# Side-chain swaps in a nanobody against acyl carrier protein

The starting design is a 123-residue nanobody (VHH) modelled against a largely helical, acidic face of an acyl carrier protein from Bacillota. The structures and binding effects described here, however plausible, are computed rather than measured.

Target sequence: MTEEVILEKIIALIKKQRSRIDFDITEKTALKDDLGVDSIELVEFVINIEDEFGIDIPDEDVDGMVSMGDMLNYLVKRLNQS

Starting nanobody: EVQVVESGGGLVQPGGSLRLSCAASGFISPDVRILIAWYRQAPGNQHERVAIIFNGILTIYPDSVKGRFTISRDNAKNTGYLQMNSLKSEDTAVYYCARIDISRTTHERTEYWGQGTQVTVSS

The predicted pose of the binder on its target:
């Protein structure tokens, strides 16, 4: 699965969770500072990611997810390694 | 059943410190992700979340307490802590601990609240 496809899926999931976002989301977008995602919303988002990609994300790995790029890099690593 | 009990409140002078504890008892399933949050309420005001933590280090604070309050968590004891430094009279409130469970299977959020502990900052 390519990085671009993974990013598109992540963006679709956060738009579904946050109903309306009126600016472009990129890998540089900060989950807290730009999107206003609080800790509860981040955890809910991670659960949606697990369902979408069929993976299990340990709690300690969630600690490092500050930006869309952090999440993307994590998923690229998890999904393209066996 | 999950039960949440706060402790550590009291009377303190301005500039002082208090450490609140949040003991959560009950079954812990690998099916849930658990957050610990602290809220406060002064008379006539709405609840204000003053700290929240997921796992060990993913923390968020409002500007009103940032740099003065620190939330931490001991996952082995299922206990959360709120270290409150440089206390001001405007920090006077009842402080509530909440454990927030989010099911990985159903996605449902379940909140468990304590009865609150009074913090009074007065000379």

Numbering runs sequentially along each chain, not by an antibody scheme. The binder's Leu35, Ile52, Phe54, Ile100 and Ile102 cover a hydrophobic patch formed by target Ile40, Val43, Ile47 and Val62. Around it, binder arginines meet target carboxylates: Arg33 pairs with Glu50 and Asp59, Arg49 with Asp38, Arg104 with Glu50 and Asp56, and Arg109 with Glu44. Each round modifies the current lead, initially this design.

## Round 1: F54Y, N55S, I57T

Were the binder to take on F54Y, N55S and I57T in CDR2, predicted binding would be essentially unchanged. Tyr54 keeps the ring's contacts with target Val43, Asp59 and Val62 and adds a hydrogen bond to Asp59. Ser55 retains the hydrogen bond to target Asp63, and Thr57 forms another in place of packing. The new bonds may only repay the cost of displacing water. The swaps are not kept.

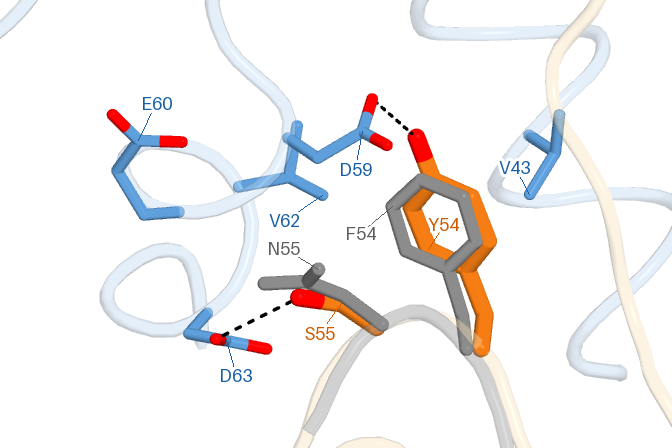
F54Y and N55S near target Val43, Asp59, Val62 and Asp63, with old side chains gray, new ones orange and target residues blue. Here and below, any dashes link polar atoms that lie close in one sampled model; the description keeps to bonds found in a majority of the models.

## Round 2: R33W, N55Q, S103F

R33W, N55Q and S103F are evaluated together, and the prediction is strongly unfavorable. The variant cannot be placed reliably. In the lead, CDR1 Arg33 bridges target Glu50 and Asp59, Asn55 hydrogen-bonds to target Asp63, and CDR3 Ser103 only grazes target Ile47. A bulky, neutral tryptophan cannot replace those salt bridges, making R33W a likely but unproven cause.

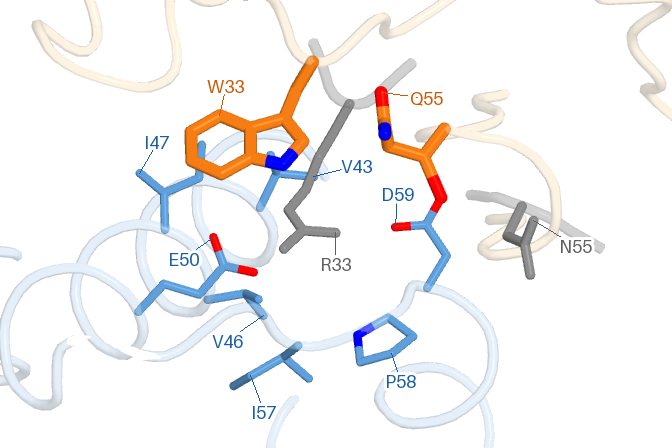
R33W and N55Q with target Val43, Ile47, Glu50 and Asp59.

## Round 3: L35A, R104K

Against the target, the L35A/R104K variant is predicted to perform far worse than the current lead. No dependable complex emerges. Alanine would remove most of the CDR1 side chain that covers target Ser39, Ile40 and Val43. In CDR3, lysine preserves the charge facing target Glu50 and Asp56, so lost packing seems the likelier explanation.

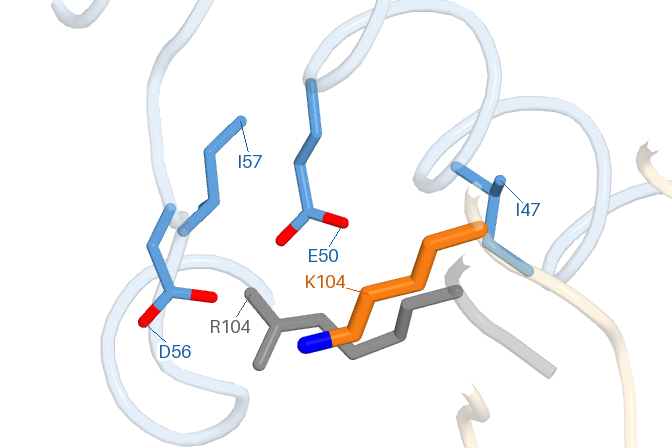
R104K with target Ile47, Glu50 and Asp56.

## Round 4: L35Q, I57R

The L35Q/I57R variant is expected to bind much more weakly than the current lead. Its placement is uncertain. Glutamine would put a polar amide against the nonpolar target Ile40 and Val43, while arginine replaces an isoleucine resting on target Asp63. That charge looks complementary, which casts suspicion on L35Q without isolating it.

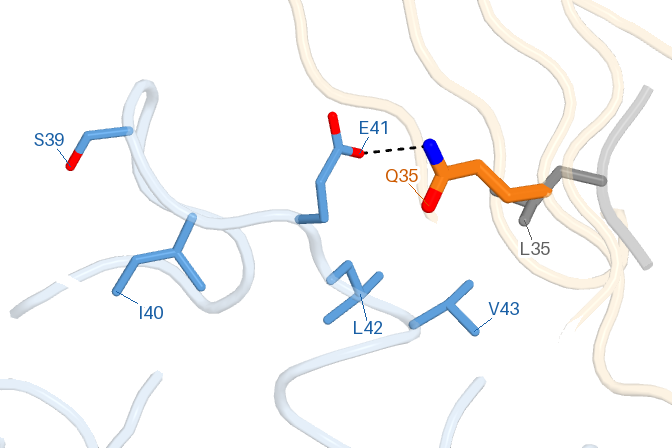
L35Q with target Ser39, Ile40 and Val43.

## Round 5: R33K, I57L

With R33K and I57L, modelled binding improves over the current lead. Lys33 does what arginine did: it lies along target Val43 and Ile47, pairs with Glu50 and Asp59, and hydrogen-bonds to the backbone of target Ile57. The binder's Leu57 stays against target Asp63 and gains a hydrogen bond to it through its own backbone. That bond may help, though neither swap can be credited alone. Both are carried forward.

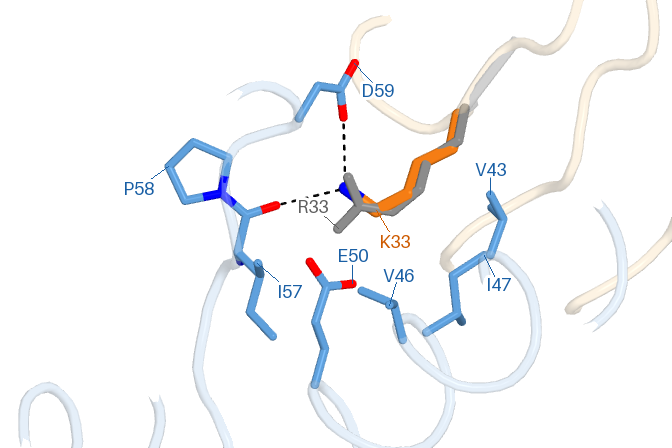
R33K with target Val43, Ile47, Glu50, Ile57 and Asp59.

## Round 6: L58E, E111D

Were the binder to adopt L58E and E111D, the predicted result would be better binding. In CDR2, Leu58 rests on target Lys32, Ser39 and Leu42, whereas Glu58 only brushes the first two. CDR3 position 111 makes no lasting contact either way. Binder Leu57 and Thr59 lose backbone hydrogen bonds to target Asp63 and Lys32, respectively, and Ile60 leaves target Asp38. Attraction between Glu58 and the target lysine is conceivable, but the contacts do not explain the gain. This variant becomes the lead.

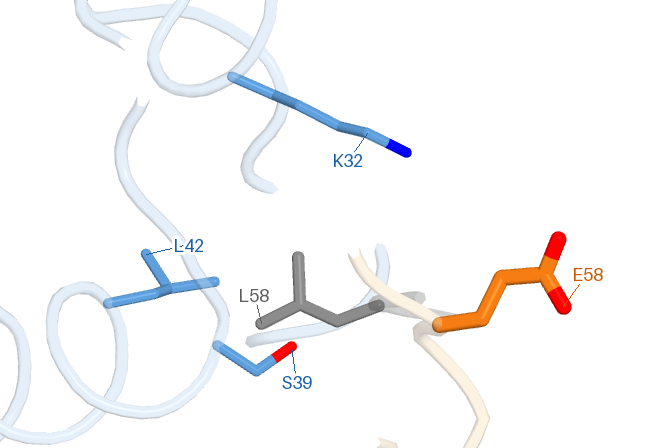
L58E with target Lys32, Ser39 and Leu42.

## Round 7: K33E, H107R

For K33E with H107R, the computed call is strongly unfavorable. No trustworthy binding mode is found. Glu33 would bring negative charge to target Glu50 and Asp59, plausibly turning attraction into repulsion. Replacing CDR3 His107, which rests on target Ile47 and hydrogen-bonds to Asp51, may add to the loss.

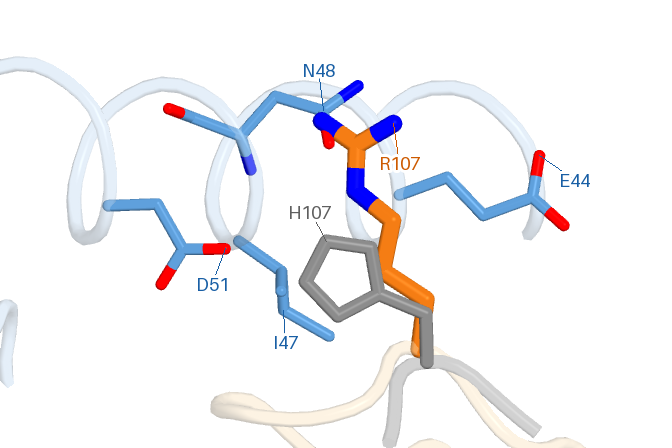
H107R, with the variant laid onto the earlier design's pose, near target Glu44, Ile47, Asn48 and Asp51.

## Round 8: L35G, I60L

The L35G/I60L variant performs far worse than the current lead in the prediction. It has no well-defined position on the target. Glycine removes the side chain covering target Ile40 and Val43 and may loosen the binder's backbone. The CDR2 swap I60L, beside target Lys32, is chemically milder, but its share is unknown.

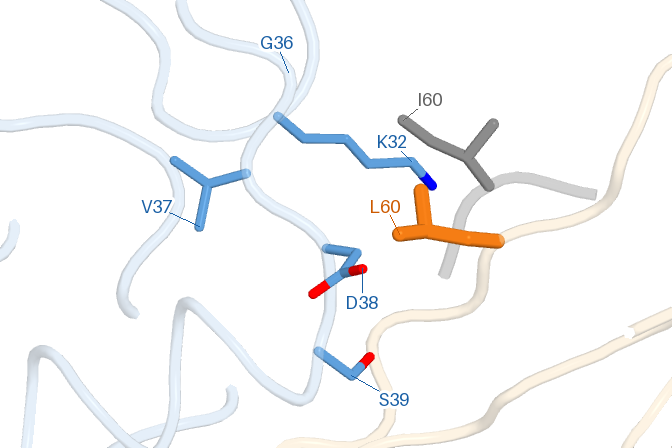
I60L, with the variant laid onto the earlier design's pose, near target Lys32, Val37 and Asp38.

## Round 9: L35Y, T59S

The L35Y/T59S variant is expected to show much weaker binding than the current lead. Its docking is unresolved. Tyrosine may be too large for the space Leu35 fills against target Ser39, Ile40 and Val43. Serine could in principle keep the hydrogen bond from binder Thr59 to the target Ser39 backbone, so crowding is the more plausible cause.

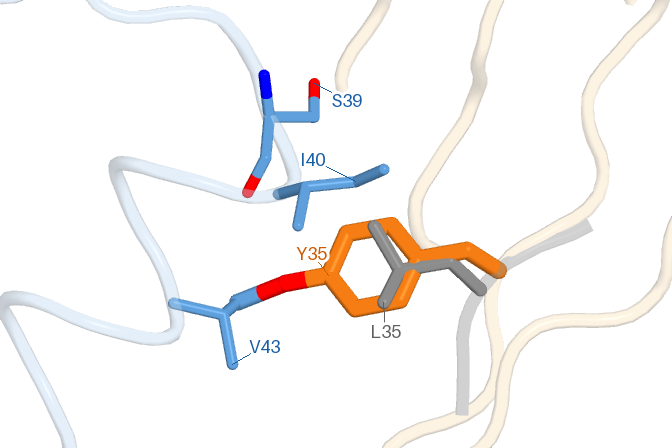
L35Y with target Ser39, Ile40 and Val43.

## Round 10: I52A, H107Y

With I52A and H107Y, computed binding deteriorates sharply. The model settles on no reliable arrangement. Alanine would strip away the CDR2 packing of Ile52 on target Ser39 and Ile40, and the longer tyrosine may not reproduce the hydrogen bond from His107 to target Asp51. Either could be responsible.

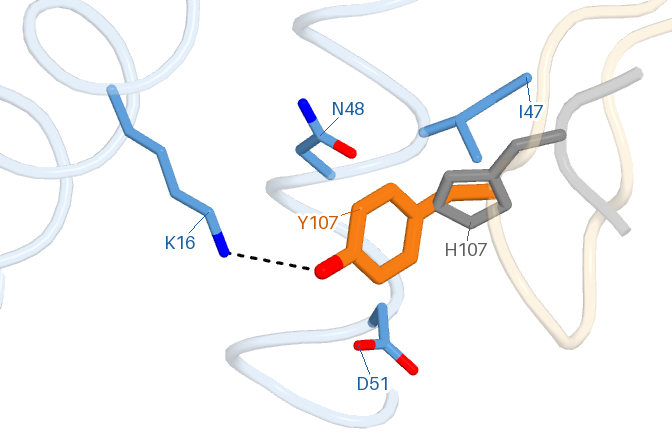
H107Y with target Lys16, Ile47, Asn48 and Asp51.

## Round 11: N55Y, L57I

Were N55Y and L57I introduced, predicted binding would stay about the same. Tyr55 gives up the hydrogen bond to target Asp63 and lies against Asp59 and Glu60. Binder Leu57 is only loosely engaged in this lead, whereas isoleucine sits on target Leu42, Val62 and Asp63 and bonds through its backbone to Ser39. Gains and losses may cancel, and the lead is unchanged.

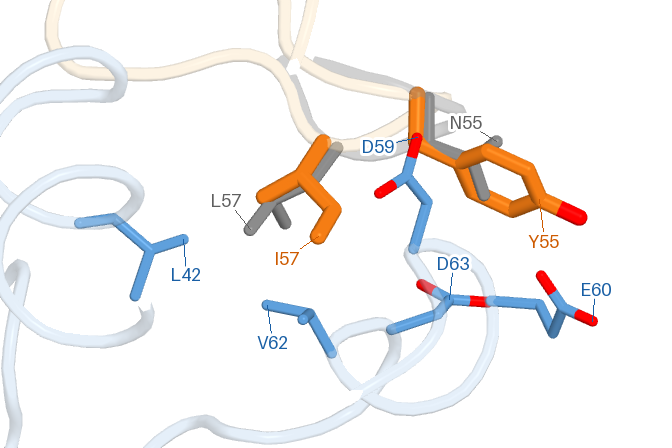
L57I and N55Y with target Leu42, Asp59, Glu60, Val62 and Asp63.

## Round 12: K33N, H107I

K33N and H107I are assessed together, and the predicted effect is strongly unfavorable. The nanobody sits differently, with Asn33 on target Ile40 and Ile107 on target Ser39. Gone are the salt bridges from Lys33 to target Glu50 and Asp59 and the hydrogen bond from His107 to target Asp51. These polar contacts may therefore help set the binder's orientation.

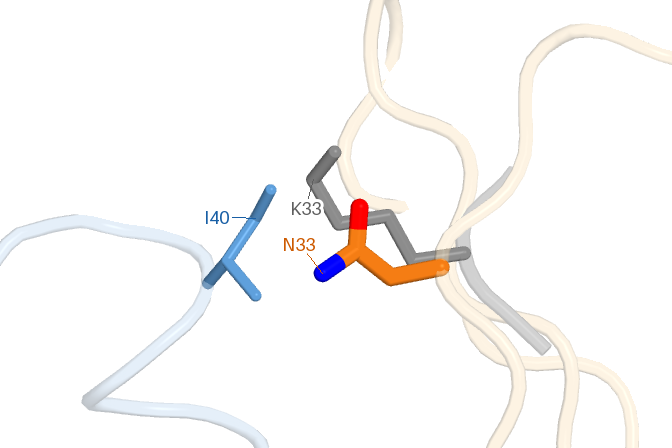
K33N near target Ile40, with the old binder laid onto the new pose.

## Round 13: I60S, I102H

Against the target, the I60S/I102H variant is predicted to fare far worse than the current lead. No credible bound structure results. Serine would reduce the packing of Ile60 on target Lys32, and histidine would place a polar ring where CDR3 Ile102 covers target Val43 and Ile47. Both remove nonpolar surface, which may account for the loss.

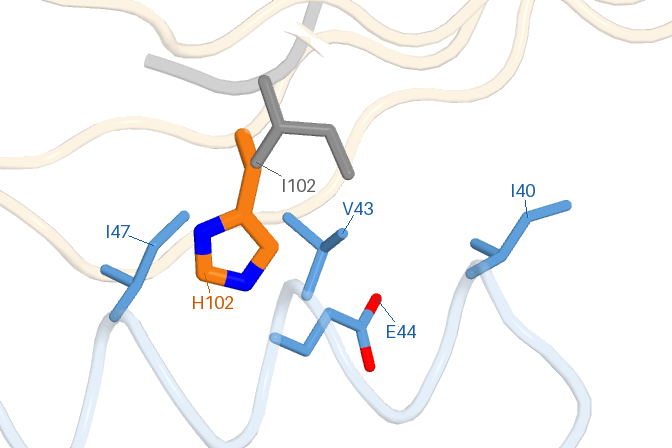
I102H with target Ile40, Val43, Glu44 and Ile47.

## Round 14: N55S, T59Y, S103D

The N55S/T59Y/S103D variant is expected to bind more strongly than the current lead. Tyr59 trades threonine's hydrogen bond to the target Ser39 backbone for packing across target Lys32, Val37 and Asp38. Ser55 keeps the bond to target Asp63, and Asp103, like serine, only skims target Ile47.

Nearby, binder Glu58 gains a salt bridge with target Lys32, Tyr61 a hydrogen bond to target Asp38, and Leu57 a backbone bond to target Ser39, while Ile60 leaves the lysine. The pattern suggests that Tyr59 helps seat CDR2, although it is not tested alone. All three swaps are carried forward.

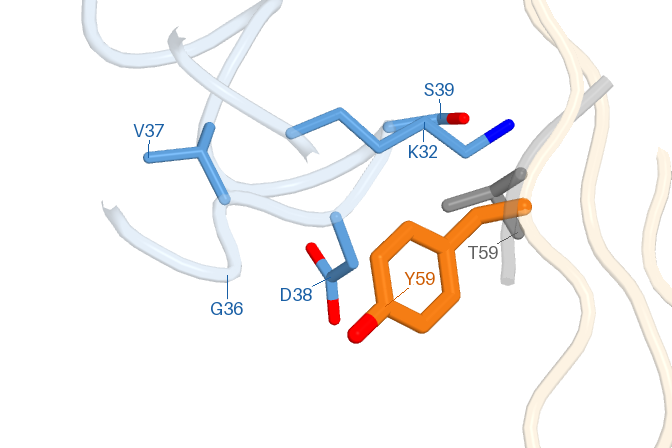
T59Y with target Lys32, Val37, Asp38 and Ser39.

## Round 15: E58A, Y59A, I102T

With E58A, Y59A and I102T, modelled binding falls far below that of the current lead. Ala58 loses the salt bridge and backbone bond to target Lys32, and Ala59 makes no persistent contact. Binder Leu57 loses its hold on target Ser39 and Val62, and Tyr61 its bond to target Asp38. Thr102 still meets target Val43 and Ile47, so the damage appears to center on CDR2, though threonine's polarity may also cost something.

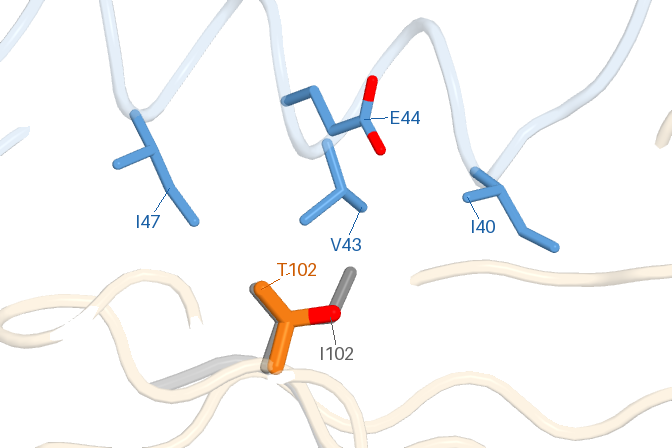
I102T with target Ile40, Val43, Glu44 and Ile47.

## Round 16: F54Y, Y59T

Were the binder to take on F54Y and Y59T, the predicted result would be weaker binding. Tyr54 keeps its packing, and both it and Ser55 gain hydrogen bonds to target Asp59. Thr59 recovers its bond to the target Ser39 backbone, but the ring's packing disappears, along with the polar contacts that binder Leu57, Glu58 and Tyr61 gained in round 14. Since F54Y is part of a neutral set in round 1, removing Tyr59 is the likelier cause.

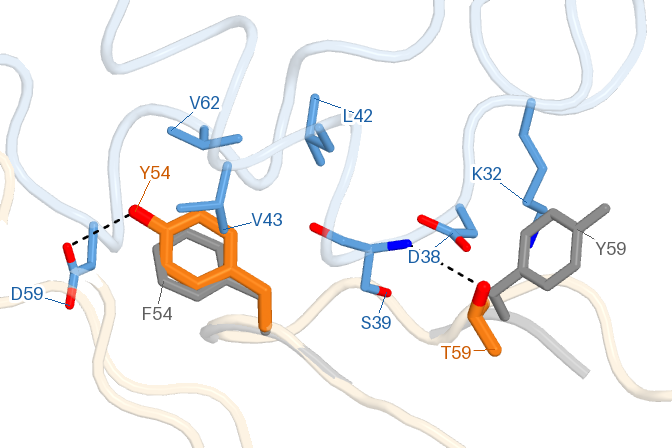
F54Y and Y59T with target Lys32, Asp38, Ser39, Val43, Asp59 and Val62.

## Round 17: S55D, R104K

The pair S55D and R104K receives a strongly unfavorable prediction. Where serine hydrogen-bonds to target Asp63, Asp55 presses a negative charge close to both Asp59 and Asp63. Binder Glu58 also loses its salt bridge with target Lys32. Lys104 retains arginine's contacts with target Ile47, Glu50 and Asp56, which points to repulsion at position 55, although R104K is not cleared.

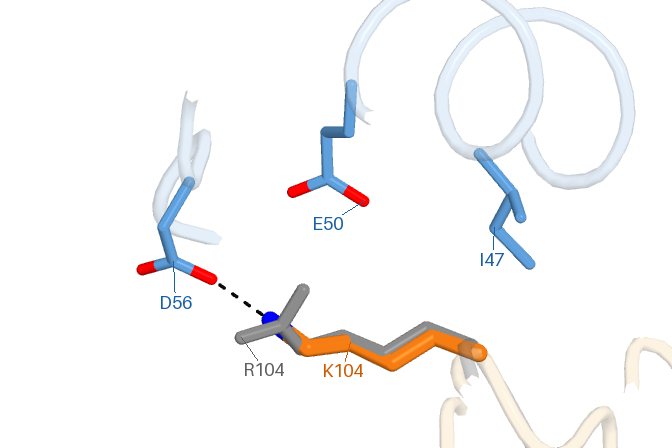
R104K with target Ile47, Glu50 and Asp56.

## Round 18: F54L, G56Y, E58S

The F54L/G56Y/E58S variant is computed to perform far worse than the current lead. Leu54 reaches the same target residues as phenylalanine. Tyr56 loses glycine's backbone bond to target Asp63, and Ser58 releases target Lys32. Binder Ser55 also loses its bond to Asp63, Leu57 shifts its backbone bond from target Ser39 to Asp63, and Tyr59 exchanges target Val37 for Ser39. CDR2 seems to be displaced, perhaps because its turn needs glycine.

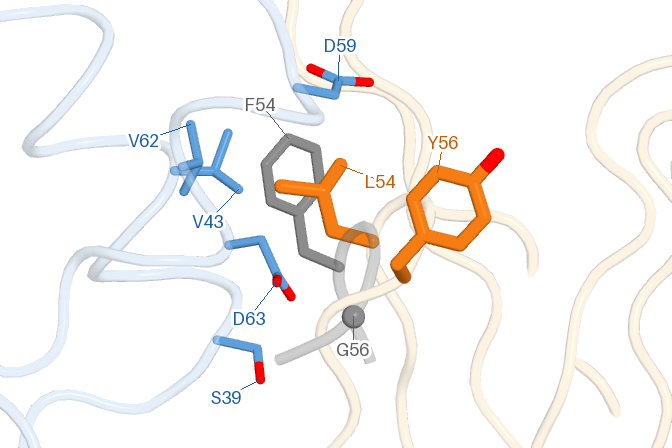
F54L and G56Y with target Ser39, Val43, Asp59, Val62 and Asp63.

## The final design

The best design is the round 14 variant, which carries R33K, N55S, I57L, L58E, T59Y, S103D and E111D. It is predicted to bind far better than the start, and its interface is modelled with confidence.

Final nanobody: EVQVVESGGGLVQPGGSLRLSCAASGFISPDVKILIAWYRQAPGNQHERVAIIFSGLEYIYPDSVKGRFTISRDNAKNTGYLQMNSLKSEDTAVYYCARIDIDRTTHERTDYWGQGTQVTVSS

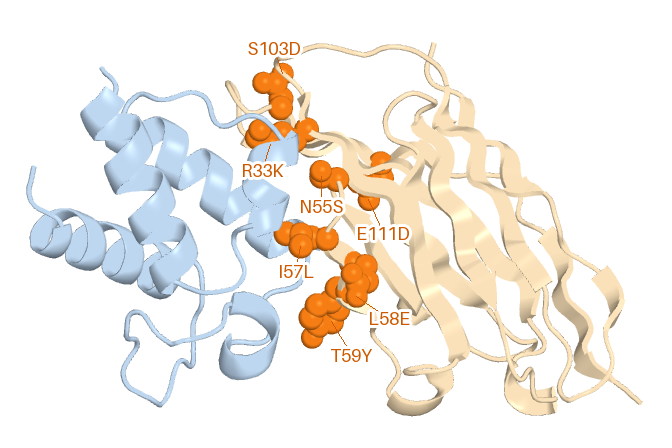
The final complex, with the target pale blue, the binder pale orange and side chains that differ from the start as orange spheres.

## What this target wants from a binder

The predictions favor a closely fitted nonpolar center, with binder Leu35, Ile52, Phe54, Ile100 and Ile102 covering target Ile40, Val43, Ile47 and Val62. Every variant with a smaller, polar or bulkier residue at position 35 fares far worse, as do those that shrink Ile52 or make Ile102 polar, although each carries other swaps too.

Along the acidic rim, they favor positive charges and hydrogen-bond donors on the binder: lysine or arginine at 33 for target Glu50 and Asp59, Arg104 for Glu50 and Asp56, and His107 for Asp51. Framework Arg49 pairs with target Asp38 but is never varied. Binder position 55 accommodates neutral residues such as serine or asparagine.

Near target Lys32 and the adjoining loop, the favored combination is an acid at binder position 58 and tyrosine at 59, supported by Tyr61. The changes to avoid, on these predictions, are acids at 33 or 55, loss of the positive charge at 33, trimming the side chains at 58 and 59, and possibly adding bulk at Gly56.